# Mutating a minibinder against a RimJ/RimL family N-acetyltransferase

Target, a RimJ/RimL family protein N-acetyltransferase from Actinomycetes: MPDLTAFDQPVGDLVPGWGPRQPTDPPADVAAMEAMVEATLSAPGMETMVLRPLGGTAAGLASFMRIDPGFGQVEVAGVLYARSLQRTRAATEAIHLLARHVFETLGYRRFEWKCDSLNEASRRAARRLGFTYEGRFRQHMVIKGRNRDTDWFSITDGEWPAVRAAHEQWLDPANFDEDGRQRSSLSEAVGGL

Starting minibinder, 63 residues: GDEERIEELKKLLREIRTIIKDGLEQLEEDEVNEDAALNFEGSFEEMKEMFREWIEKIDAMLA

The binder had two helices joined by a long loop. Its first helix ran from target V30 and M33, past R52 and L61, to R83. The loop lay along target residues 76–81 and W113, and the second helix reached target M36, L80 and K144.

All structures and outcomes here were computed, not measured. Each round mutated the best design so far, called the parent sequence, and was compared with it.

## Round 1: G23N/E34D

G23N/E34D ranked higher and became the parent sequence. In the first helix, G23 had only grazed target L80, whereas asparagine packed against it and hydrogen-bonded to the backbone of target Y81. In the loop, D34 kept the glutamate's salt bridge to target R124. The new hydrogen bond was a plausible source of the gain, though neither mutation was tested alone.

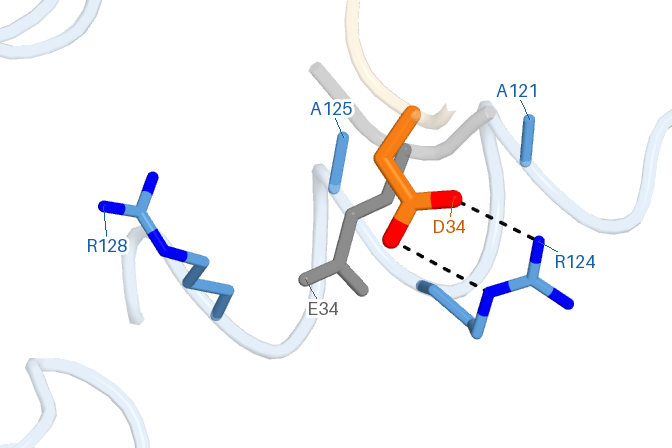
E34D near target A121, R124, A125 and R128, with the old side chain gray, the new one orange and target residues blue. These views use one predicted model apiece and draw its polar contacts as dashes; the text goes by what most predictions agree on, which may be fewer bonds.

## Round 2: E31D/F51I/M61G

E31D/F51I/M61G gave a large predicted loss. Loop position 31 had no stable contact with either acid. In the second helix, isoleucine lost the packing of F51 on target L80, and glycine gave up that of M61 on target M36 and V37. Thinning two hydrophobic contacts together probably accounted for the loss.

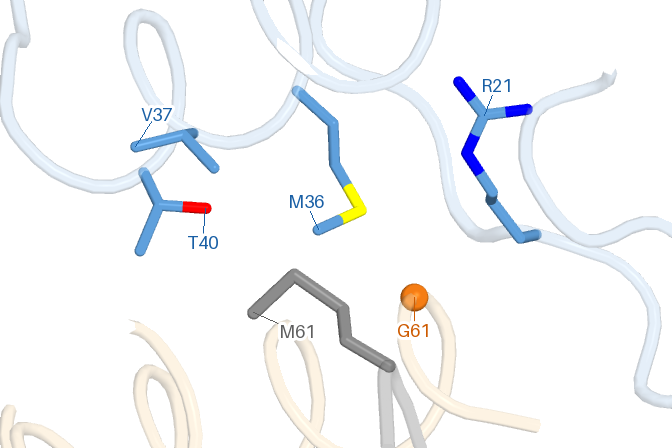
M61G beside target R21, M36, V37 and T40.

## Round 3: A60V

A60V was predicted to be harmless. Valine reached from the second helix to target P23, where alanine had made no lasting contact. The extra packing brought no evident benefit, and the parent sequence stayed.

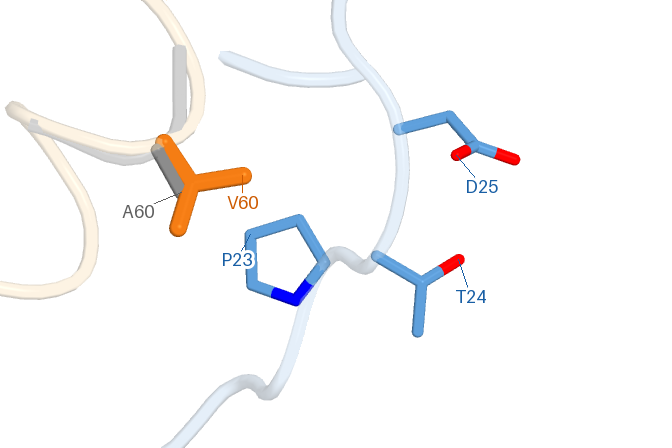
A60V with target P23, T24 and D25.

## Round 4: N33T

N33T ranked level with the parent sequence and was not kept. Both small polar side chains hydrogen-bonded from the loop to target Q86, which suggested that either could fill the role.

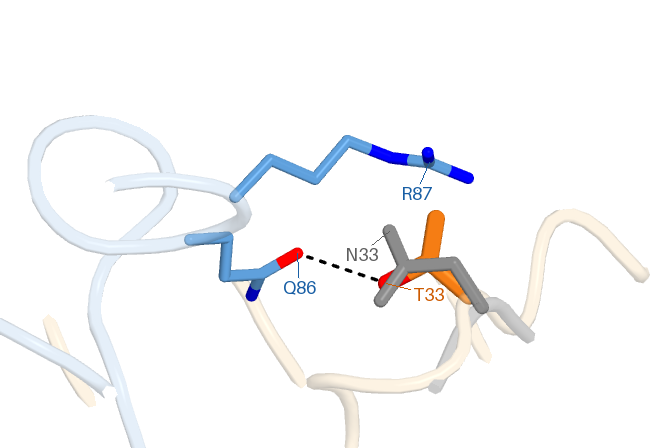
N33T next to target Q86 and R87.

## Round 5: K10L

K10L brought neither a predicted gain nor a loss, and was set aside. Both residues packed from the first helix onto target M33, so the hydrocarbon stem of lysine apparently served as well as leucine.

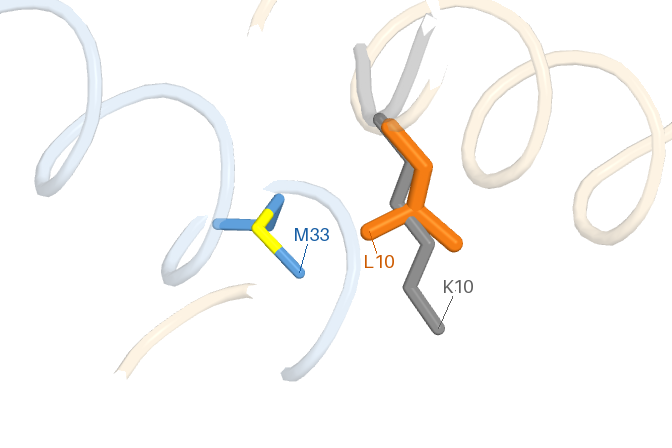
K10L and target M33.

## Round 6: E25R/D35E

E25R/D35E was inferior by the score. Reversing the charge at first-helix position 25 removed a salt bridge to target R83. In the loop, E35 kept the aspartate's contacts with target Y81, Q86 and R87 and added a salt bridge to R128. That addition apparently could not offset placing a positive charge near R83.

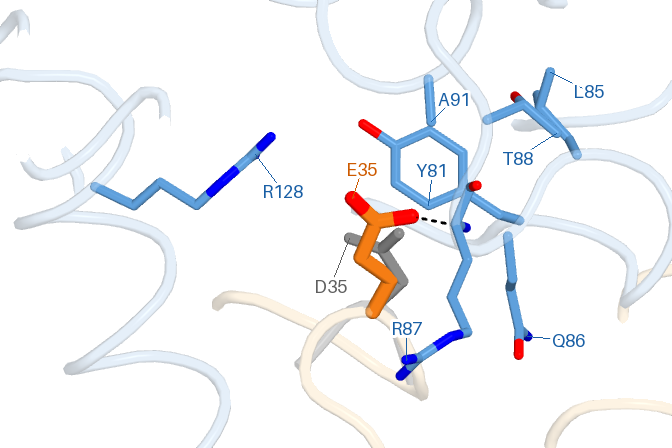
D35E among target Y81, L85, Q86, R87, T88, A91 and R128.

## Round 7: Q26L/S43K

Q26L/S43K ranked far lower. Leucine in the first helix still packed on target R83 but could not make the glutamine's hydrogen bond to target Q86. In the loop, S43 had lightly brushed target D116, R146 and R148. Lysine packed on R146, bringing like charges together. Either change could have been costly.

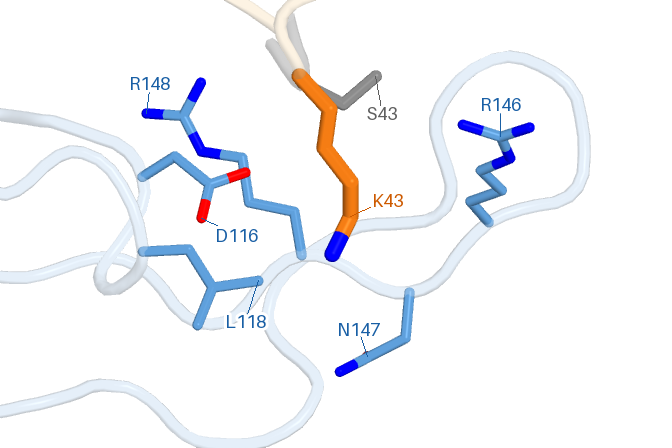
S43K near target D116, L118, R146, N147 and R148.

## Round 8: D2E/Q26E/A37P

D2E/Q26E/A37P produced a predicted gain and became the parent sequence. The longer E2 packed on target V30, which aspartate had scarcely reached. E26 kept the hydrogen bond to target Q86 and added a salt bridge to R83. P37 retained a backbone hydrogen bond to target N119 and gained packing on L80, perhaps also stiffening the loop. Each added a contact, so the credit could not be assigned to one.

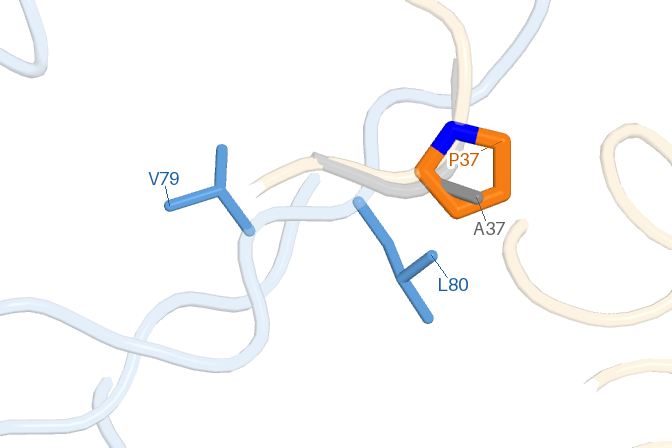
A37P beside target V79 and L80.

## Round 9: E15W

E15W was predicted to be very harmful. In the first helix, E15 had formed a salt bridge with target R52 and packed on T57 and A58. Tryptophan kept the hydrogen bond to the A58 backbone and reached target V50 and L61, but lost the salt bridge. The binder shifted, and its E2, R5 and I6 left target V30. The position seemed to need an acid more than hydrophobic bulk.

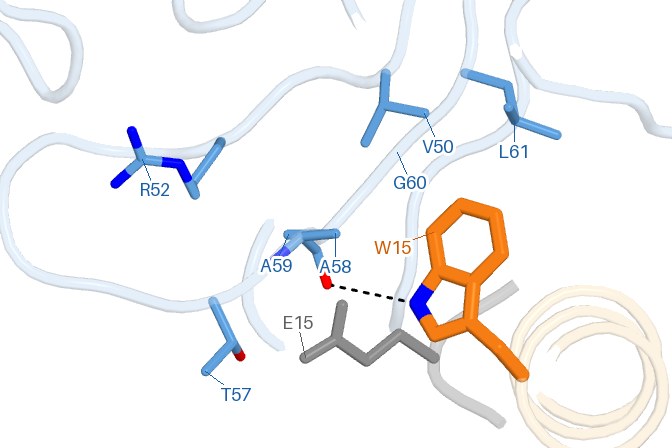
E15W among target V50, R52, T57, A58, A59, G60 and L61.

## Round 10: P37Q/L38H

P37Q/L38H ranked lower. Q37 still packed on target L80 but lost the backbone hydrogen bond to N119. L38 had nestled among target V79, W113, A121, S122 and A125, and histidine kept only the packing on V79 and W113. This largely nonpolar pocket probably suited leucine better.

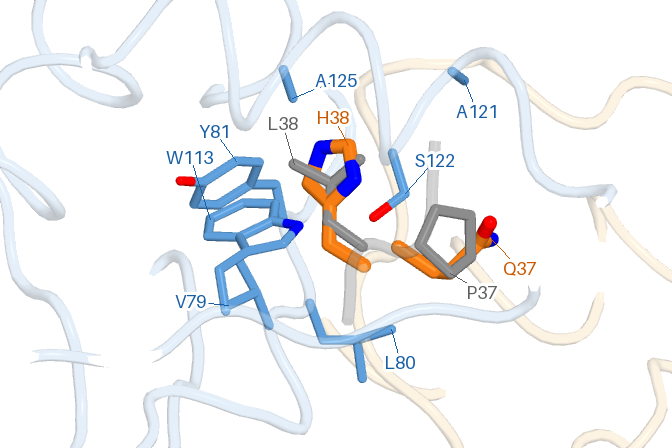
P37Q/L38H with target V79, L80, Y81, W113, A121, S122 and A125.

## Round 11: E26L/L38Y

The E26L/L38Y variant was inferior by the score. L26 lost both the salt bridge to target R83 and the hydrogen bond to Q86. Y38 made only glancing contacts, losing the leucine's packing and its backbone pairing with target V79. As with histidine, a ring seemed to fit poorly there, although neither ring was tested alone.

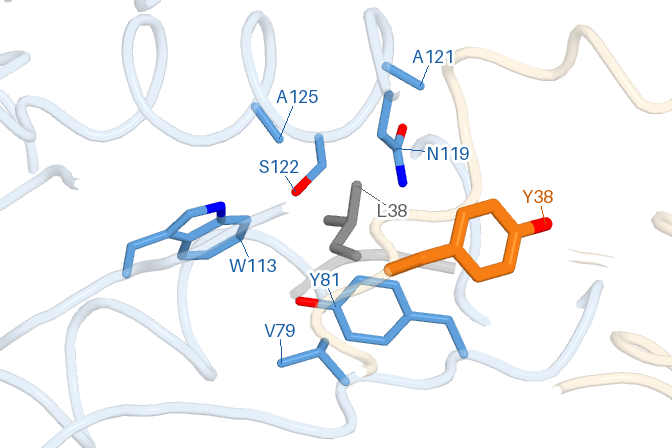
L38Y near target V79, Y81, W113, N119, A121, S122 and A125.

## Round 12: L13H/N39L

L13H/N39L ranked far lower, and the binder could not be placed on the target with confidence. In the parent sequence, first-helix L13 had packed on target V37. Loop residue N39 had packed on target A77 and W113, with backbone hydrogen bonds to G78 and S122. The mutations swapped polar and nonpolar character at both sites, but without a reliable structure the cause remained uncertain.

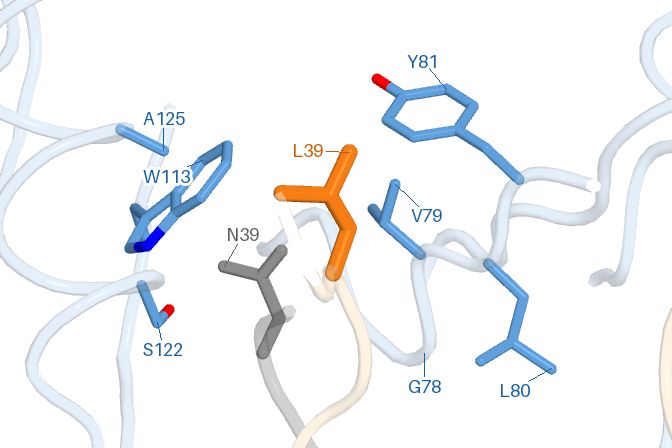
N39L, overlaid on the parent sequence's pose, with target G78, V79, L80, Y81, W113, S122 and A125.

## Round 13: E15R/A36P/F44L

A large predicted loss followed E15R/A36P/F44L. R15 kept only the packing on target T57, losing the R52 salt bridge, as tryptophan had, and the A58 hydrogen bond. In the loop, P36 lost alanine's faint contacts with target V79 and A121. In the second helix, L44 lost the phenylalanine's packing on target N119. The result was consistent with a need for an acid at position 15, without isolating it.

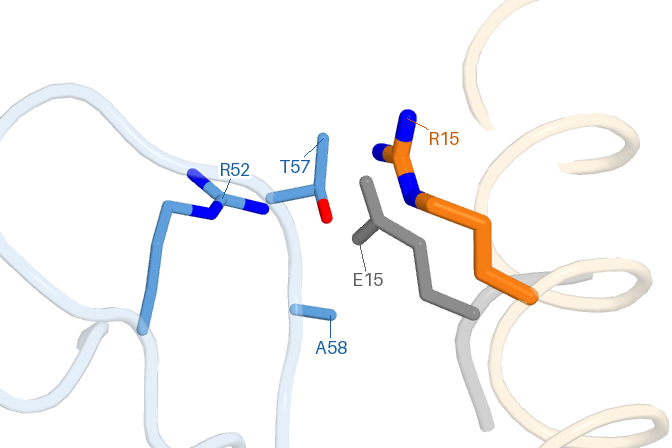
E15R beside target R52, T57 and A58.

## Round 14: G42L

G42L was superior by the score and became the parent sequence. Its own contacts did not explain why, since leucine, like glycine, only skimmed target D116, I143 and R148. Nearby, binder F40 gained a backbone hydrogen bond with target D116 and binder E41 packed on target K114, while binder D34 lost its salt bridge to target R124. Replacing a flexible glycine may have settled the loop.

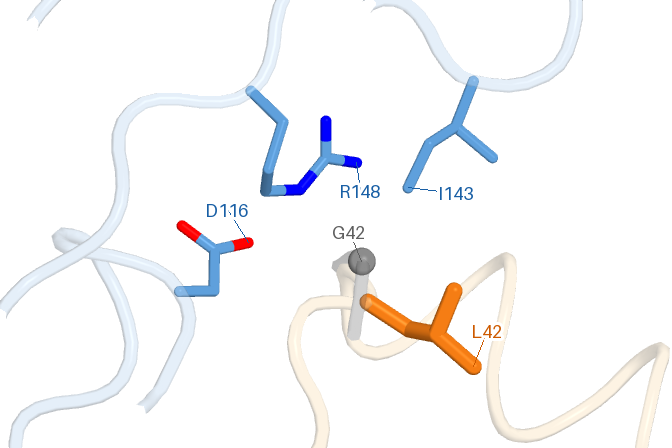
G42L near target D116, I143 and R148.

## Round 15: E41Y

E41Y was predicted to be harmless but was not adopted. Loop residue E41 had formed a salt bridge with target K114 and hydrogen bonds to H140 and T150, while lying near the like-charged E75. Tyrosine gave up those bonds, hydrogen-bonded to target R66 and E75, and still packed on K114 and M141. The exchanges appeared to balance.

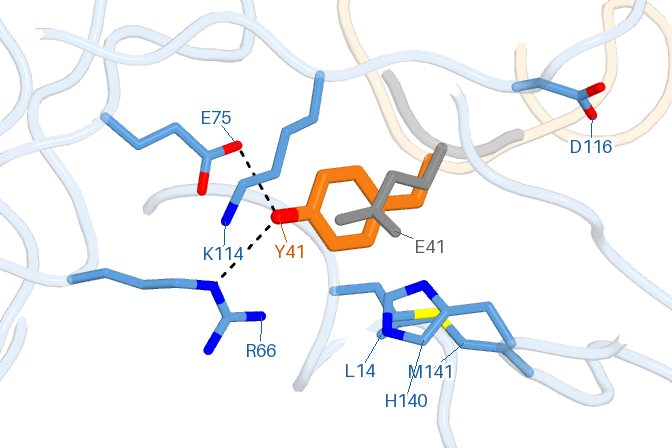
E41Y among target L14, R66, E75, K114, D116, H140 and M141.

## What the predictions favored

The best design came from round 14 and carried D2E/G23N/Q26E/E34D/A37P/G42L. It ranked far higher than the starting design, with a confidently predicted interface.

Final sequence: GEEERIEELKKLLREIRTIIKDNLEELEEDEVNDDAPLNFELSFEEMKEMFREWIEKIDAMLA

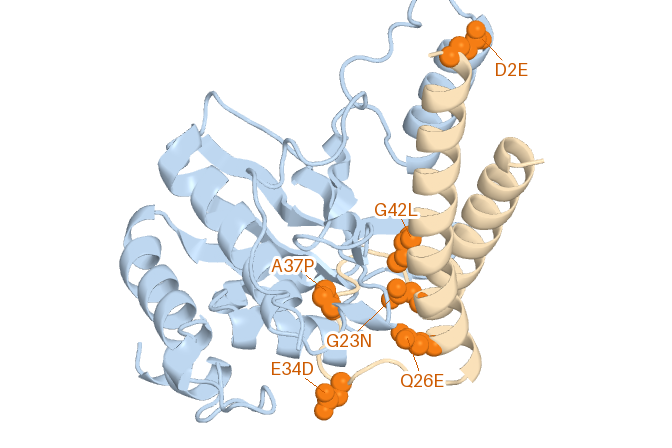
The final complex, with the target pale blue, the binder pale orange and side chains that differ from the start as orange spheres.

Along the binder's first helix, the predictions favored acids facing the target's arginines: E15 at R52, and D22, E25 and E26 at R83. They also favored N23, which hydrogen-bonded to the target's Y81 backbone. Hydrophobic support came from binder L13 on target V37, F51 on target L80, and M61 on target M36 and V37.

In the loop, the favored combination was P37, L38, N39 and L42, with positions 38–40 making backbone hydrogen bonds to target G78, V79 and D116. Binder positions 10, 33, 41 and 60 tolerated the alternatives tried.

The clearest choice to avoid was tryptophan at position 15. Evidence from combined mutations also argued against positive charges near target R52, R83 or R146, leucine at binder position 26, rings at 38, polarity swaps at 13 and 39, and smaller side chains at 51 and 61.